# A nanobody against the helices of a phasin domain

An exposed phenylalanine sits amid the helical surface that this nanobody is modelled to cover, with hydrophobic side chains and acidic residues around it. The target is a phasin domain-containing protein from Rhodospirillales.

Target sequence: MSDTEVLTPLEEAAFPFLQHAVLLDQARGALAILDKALIQNADLWLRLSEHAALNGAEITGEVMDFINRTATFTAKVAKSLQGEVDNDLIDKLIALNFNMSEAILKGGSPVSG

Starting nanobody: EVQLVESGGGVVQPGGSLRLSCAASGFTSRNIIMYWYRQAAGIERELIASIVMNRYTDYVDSVKGRFTISRDNSENTMYLQMNSLRAEDTGLYYCAAKEFTVFSPAKEYWGQGTLVTVSS

In silico complex, binder last:
């Protein structure tokens, strides 16, 4: 029997959020890299919001609202922090990514509102 | 309180191997990124590897393929396996961690460092 180390579908979905949490944390030390990392993280959330909209039957209204509000927030932060470092906002983005990855790994249901 | 304690540093010949350990305790959440940094003489401290959830790792290019970061959640210990060591790897190696929550600033913790010397 061949055991291949392959990510499960849930791990594949969760991995980008953990990857971008690490990238955001690393990027706070270099302003040009930070601007790019903020935009890339916001794009990740936008793509999640678009995917959720296309597959709404599988997603509760509460989860959809969380995804949409977070996508809006990450986009606003990416625009507002061009050329600046705000570690508290960066830390909050990282924590939101952790929350999303945990929700995906637990079956795609982030904390209900 | 969070404590990070490194061990495993020493003197090794070029091409040799060392395994560093970081014993960690006191975290209150699972939203933690753990790191290895190094600092050579005359150079600012450099992030070399990071790990989250015992699975998602990242490395700087200079150590990729030679160093492996891992973590044992049951013992709360992080490791850095360093292979194919080079003189430029000489330096003080630090274990670090950041603990993230949505409602408060992330908390940052540092160990005291362990010295690695690769003799030429």
């Amino acid at each position: 029997m061949s055991d291949t180390e392959v990510l499960t579908p849930l791990e594949e979905a969760a991995f980008p959020f953990l990857q971008h949490a690490v990238l955001l944390d690393q990027a706070r030390g270099a302003l040009a890299i930070l601007d790019k990392a903020l935009i890339q993280n916001a794009d990740l959330w936008l793509r999640l919001s678009e995917h959720a909209a296309l597959n709404g039957a599988e997603i509760t209204g509460e989860v959809m609202d969380f995804i949409n509000r977070t996508a809006t927030f990450t986009a606003k932060v990416a625009k507002s922090l061009q050329g600046e470092v705000d570690n508290d906002l960066i830390d909050k983005l990282i924590a939101l990514n952790f929350n999303m990855s945990e929700a995906i790994l637990k079956g795609g249901s982030p904390v209900s509102g | 309180e969070v404590q990070l304690v490194e061990s495993g540093g020493g003197v090794v010949q070029p091409g040799g191997s060392l395994r560093l350990s970081c014993a960690a305790s006191g975290f209150t959440s699972r939203n933690i990124i753990m790191y290895w940094y190094r600092q050579a003489a005359g150079i600012e401290r450099e992030l070399i590897a990071s790990i989250v959830m015992n699975r998602y790792t990242d490395y700087v290019d200079s150590v990729k393929g030679r160093f492996t970061i891992s973590r044992d959640n049951s013992e709360n210990t992080m490791y850095l396996q360093m292979n194919s060591l080079r003189a430029e790897d000489t330096g003080l190696y630090y274990c670090a961690a950041k603990e993230f929550t949505v409602f408060s600033p992330a908390k940052e913790y540092w160990g005291q460092g362990t010295l690695v010397t690769v003799s030429s």

All structures and outcomes here come from computation, and none has been measured. Numbering runs sequentially along each chain and follows no antibody scheme.

That phenylalanine is the target's F98, met at the start by the binder's N31 and I33 in CDR1, V52 in CDR2 and F100 in CDR3. Each step makes one or two mutations in the parent, the best design so far, and is ranked against it.

## Around the target's D91, Q26 and D25

What happens when the binder's CDR3 takes A106→P?

The variant ranks worse and is set aside. A106 rests against the target's D91 and hydrogen-bonds to it through the backbone, whereas the proline variant cannot be placed reliably on the target. Proline has no amide hydrogen and restricts the backbone, so it may disrupt that bond.

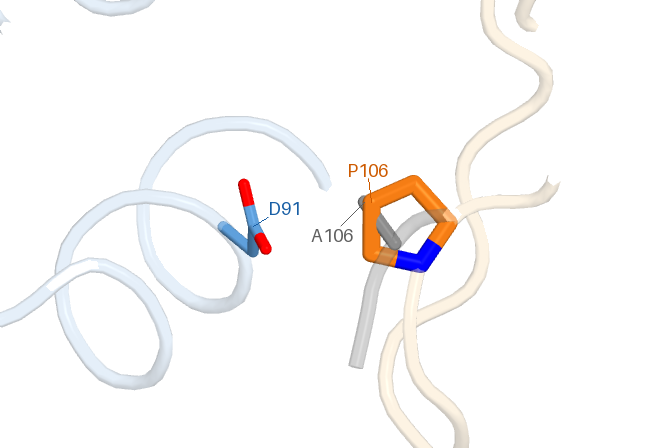
A106→P beside the target's D91, with the old side chain in gray, the new one in orange and the target in blue. Each close-up shows one of several predicted models, with close polar atoms joined by dashes; the text follows the consensus of the predictions, so the two can differ.

How does D58→Y in CDR2 fare?

It is a predicted gain and becomes the parent. D58 hydrogen-bonds to the target's Q26, and tyrosine lies against that residue instead. Elsewhere, the binder's K98 gains a salt bridge to target D91, and its V102 and F103 reach target N99 and G113, while some contacts with target L18, V22 and L105 lapse. Shedding a negative charge may suit this acidic surface, though the wider shift could matter as much.

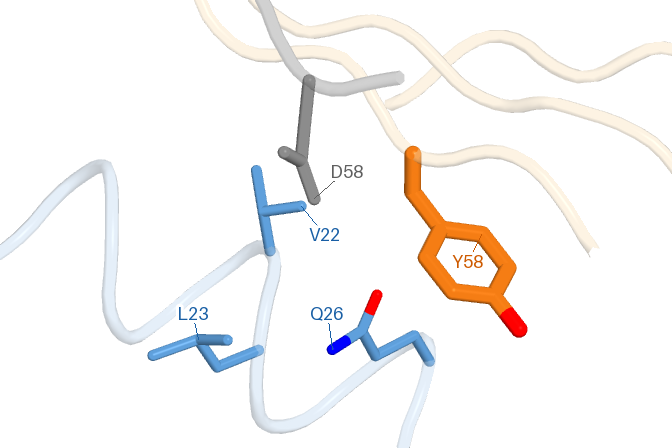
D58→Y with the target's V22, L23 and Q26.

What does Y35→R do in CDR1?

It is expected to hurt badly, so Y35 stays. The tyrosine leans on the target's D25 and hydrogen-bonds to it; with arginine, no dependable complex emerges. Arginine might seem a natural partner for aspartate, but this spot probably needs a hydrogen-bond donor held in place by a rigid ring.

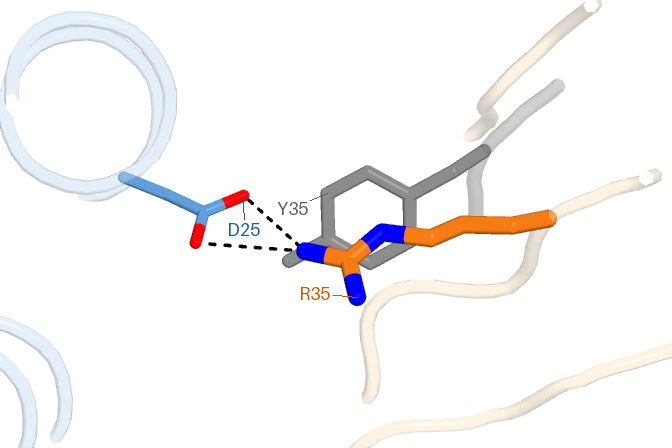
Y35→R next to the target's D25.

## The hydrophobic patches under CDR2 and CDR3

What comes of removing a hydroxyl from CDR2 with Y56→F?

The design ranks far better, and F56 is carried forward. Both rings lie against the target's F15, L18 and Q19, and the only other change is that binder F103 leaves target G113. The contacts therefore do not explain the gain. One possibility is that this greasy patch partly buries the hydroxyl without offering it a partner.

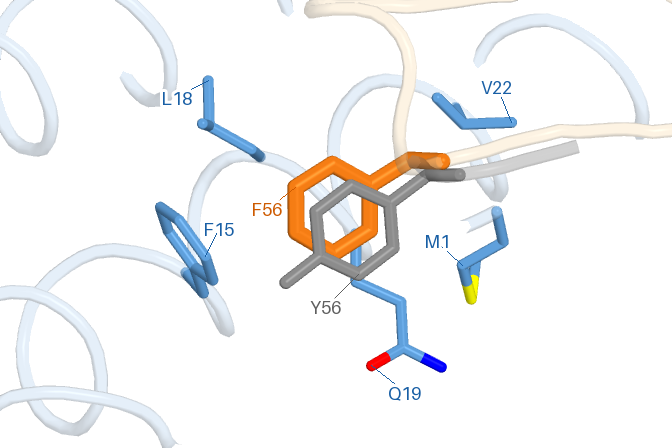
Y56→F among the target's F15, L18, Q19 and V22.

And if CDR3 trades a ring for an acid, with F100→D?

A large predicted loss follows, and the parent is kept. F100 spans the target's D91, I94, A95 and F98, but the aspartate variant finds no convincing placement. It likely gives up hydrophobic cover while bringing a negative charge close to target D91.

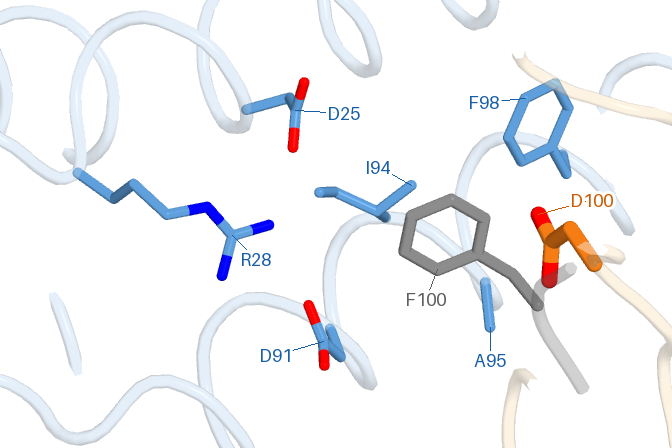
F100→D laid onto the parent's pose, with the target's D91, I94, A95 and F98.

How do M53→I in CDR2 and A106→P in CDR3 do together?

The pair is expected to help, and both enter the parent. M53 only grazes the target's F15 and L18, whereas the branched isoleucine settles against them. The binder's V52 regains target L18, and its N31 moves a hydrogen bond from target N99 to E102.

P106 touches target D91 as alanine does. In this step's parent, A106 already lacks its backbone hydrogen bond, which may be why proline is now tolerated. The closer fit at position 53 is suggestive, but neither mutation can be credited alone.

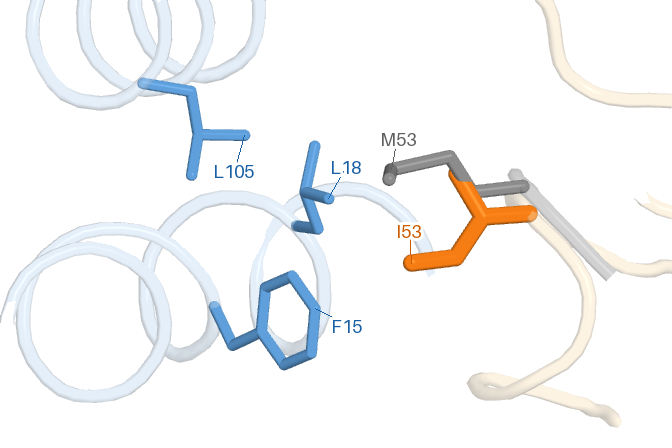
M53→I with the target's F15, L18 and L105.

What follows from pairing F56→V in CDR2 with K98→Y in CDR3?

This variant ranks far worse and is dropped. In the parent, F56 covers the target's F15, L18 and Q19, and K98 forms a salt bridge with target D91 despite lying near the positive R28 of the target. The variant has no trustworthy bound arrangement. Less hydrophobic surface, the missing charge or both could be responsible.

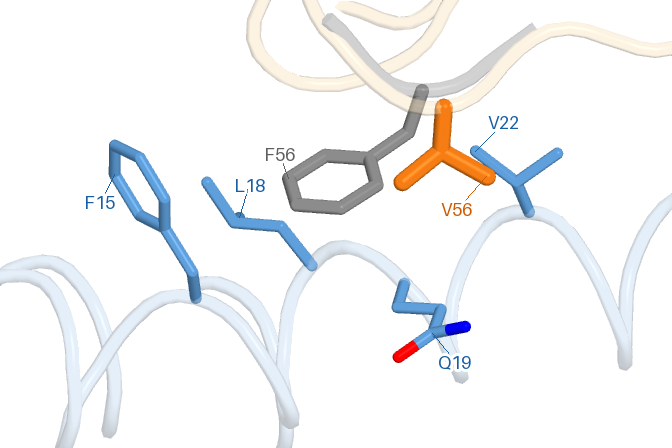
F56→V laid onto the parent's pose, with the target's F15, L18, Q19 and V22.

## Polar side chains of CDR1 and CDR2

Where does Y35→L in CDR1 leave the design?

It ranks far below the parent. Leucine cannot make tyrosine's hydrogen bond to the target's D25 and hardly reaches it. The binder's I33 and Y58 pick up target V22, but its V102 loses target N99, and its N31 switches from target E102 back to N99. Together with the arginine result, this suggests that both tyrosine's shape and its hydroxyl matter.

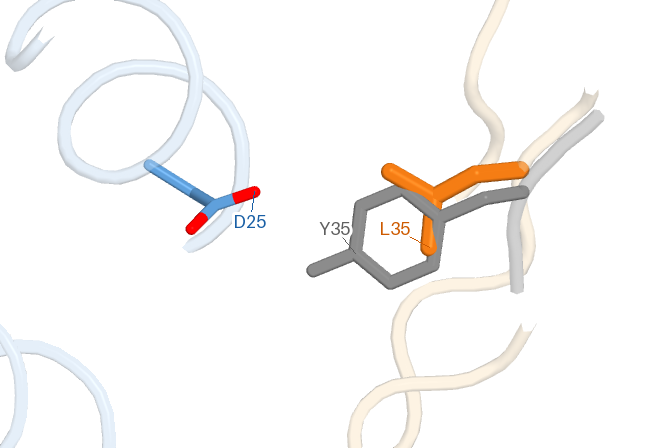
Y35→L beside the target's D25.

What about two smaller side chains, R30→G in CDR1 and S50→A in CDR2?

The predicted loss is large, and neither is kept. Glycine removes a positive charge near the target's K106 but makes no lasting contact. Binder position 50 goes from brushing target V22 to brushing Q26, and the binder's N31 loses its hydrogen bond to target E102. Glycine might loosen CDR1, or the serine hydroxyl might support the fold; this step cannot separate the two.

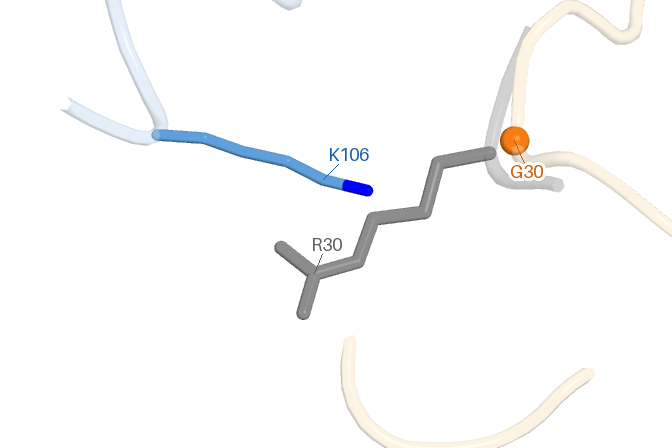
R30→G near the target's K106.

How does CDR2 respond to R55→F?

The mutation is expected to hurt considerably, so arginine remains. Either side chain lies against the target's F15, and binder F56 even adds a contact with target V22, so the contacts leave the loss unexplained. A flexible, charged residue may suit the edge of this patch better than another hydrophobic one.

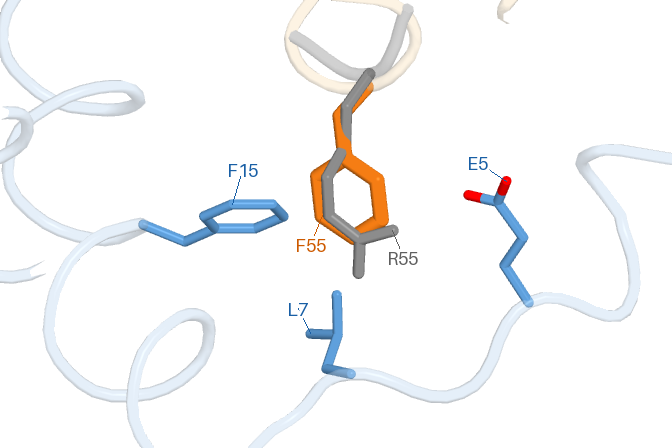
R55→F with the target's E5, L7 and F15.

What is the effect of N31→V in CDR1?

It ranks far worse, leaving the parent in place. N31 touches the target's F98 and hydrogen-bonds to its E102; with valine, the modelled complex becomes uncertain. Valine's side chain cannot donate that bond, and its branching near the backbone may also strain the loop.

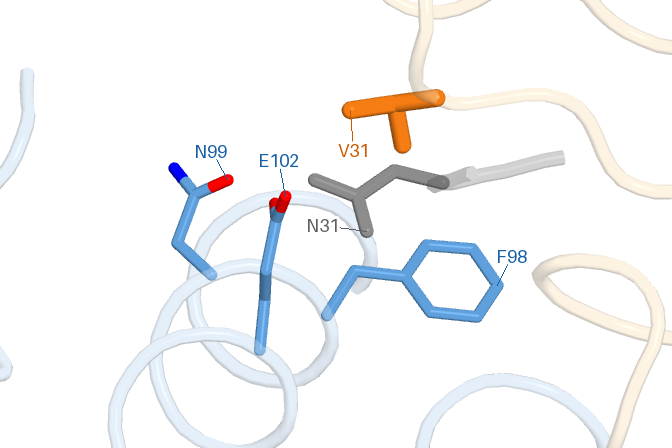
N31→V with the target's F98, N99 and E102.

## The charged rim of the site

What happens when R55→V in CDR2 accompanies F100→Y in CDR3?

The result is a predicted loss, and the pair is left behind. Valine keeps arginine's contact with the target's F15. Tyrosine retains the ring's contacts with target D91, I94, A95 and F98 and adds a hydrogen bond to D91. Binder F56 gains target V22, while binder V102 loses target A95. The result for R55→F casts suspicion on removing the arginine, though this pair alone cannot settle it.

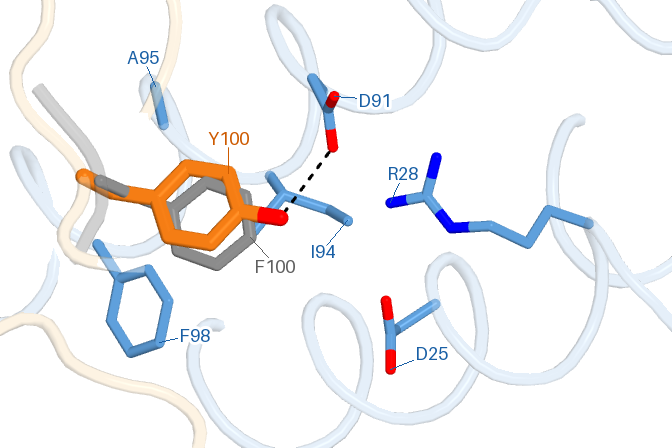
F100→Y with the target's D91, I94, A95 and F98.

How do R30→D in CDR1 and Y58→T in CDR2 compare with the parent?

They rank about the same and are not adopted. Aspartate turns a like-charge encounter with the target's K106 into a salt bridge. Threonine keeps tyrosine's contact with target Q26 and adds V22, and binder R55 pairs with target E5. Exposed salt bridges often yield little because water competes for the charges, although the two mutations might also offset each other.

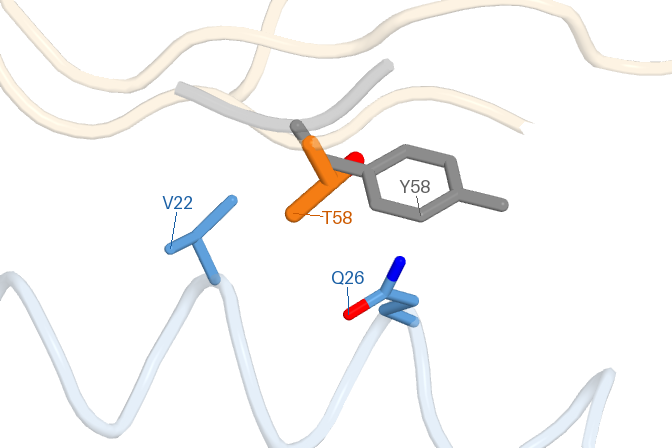
Y58→T beside the target's V22 and Q26.

What does F100→Y do in CDR3 by itself?

The ranking is essentially unchanged, so F100 stays. The ring still covers the target's D91, I94, A95 and F98, and the hydroxyl adds hydrogen bonds to target R28 and D91. These may only repay the cost of taking it out of water. The result points to R55→V as the likelier cause of the earlier pair's loss.

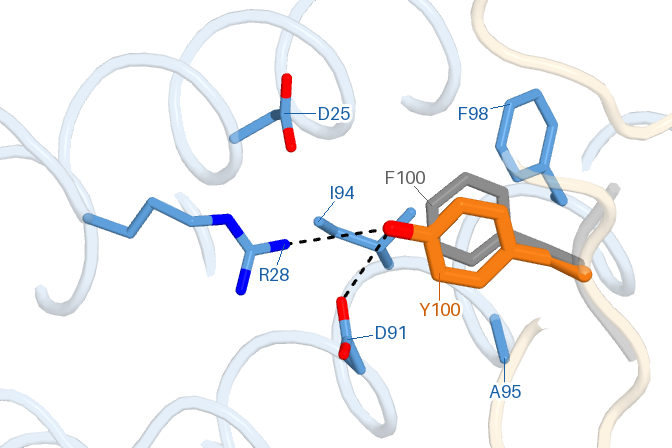
F100→Y among the target's R28, D91, I94 and F98.

And a longer, charged side chain in CDR1, with N31→R?

No clear gain or loss is predicted, and the parent keeps N31. Arginine preserves the contact with the target's F98 and replaces the hydrogen bond to its E102 with a salt bridge, while binder V102 loses target N99. Set beside the valine result, this suggests that the position needs a polar partner for the glutamate, whether charged or neutral.

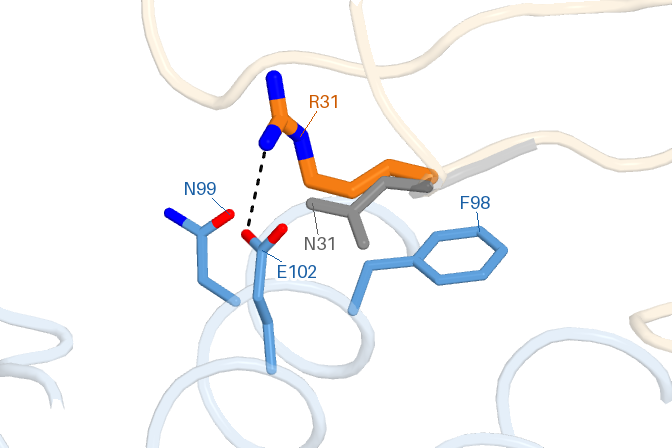
N31→R with the target's F98, N99 and E102.

What results from N31→P in CDR1 combined with S50→R in CDR2?

The pair ranks far worse and is discarded. In the parent, N31 engages the target's F98 and E102, and S50 just skims target V22; the variant cannot be positioned with confidence. Proline removes a hydrogen-bond donor and may bend the loop, while arginine may crowd the space that serine occupies. Either could account for the loss.

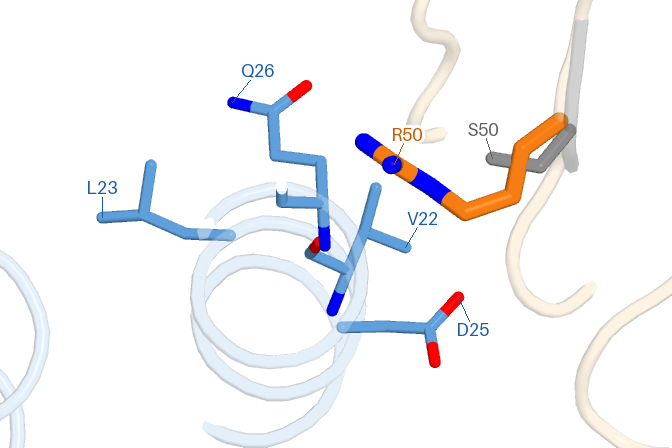
S50→R laid onto the parent's pose, with the target's V22, L23, D25 and Q26.

## The interface as a whole

Which design ranks best overall?

It is the one carrying M53→I, Y56→F, D58→Y and A106→P. It ranks far better than the start, and its interface is predicted with confidence.

Its sequence: EVQLVESGGGVVQPGGSLRLSCAASGFTSRNIIMYWYRQAAGIERELIASIVINRFTYYVDSVKGRFTISRDNSENTMYLQMNSLRAEDTGLYYCAAKEFTVFSPPKEYWGQGTLVTVSS

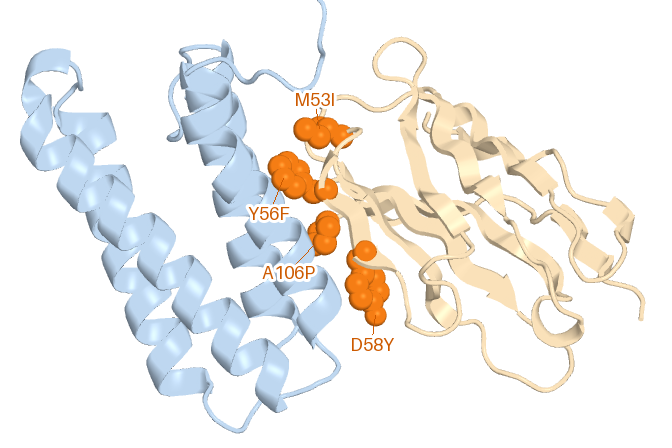
The whole final complex, with the target in pale blue, the binder in pale orange and the side chains that differ from the start as orange spheres.

What does this target want from a binder?

The predictions favor hydrophobic cover on two patches. The binder's V52, I53 and F56 meet the region around target F15 and L18, with phenylalanine strongly preferred to tyrosine at 56. An aromatic ring at binder position 100, either phenylalanine or tyrosine, covers target I94, A95 and F98.

Around these patches they favor particular polar residues on the binder: Y35 for target D25, asparagine or arginine at 31 for target E102, and arginine at 55. Tyrosine is preferred to aspartate at 58, opposite target Q26. The binder's K98 pairs with target D91, though its contribution is never isolated.

They disfavor an acid at binder position 100, leucine or arginine at 35, hydrophobic replacements at 31 or 55, and proline where the backbone is making a hydrogen bond to the target. Extra salt bridges and hydrogen bonds at the rim bring no clear predicted benefit.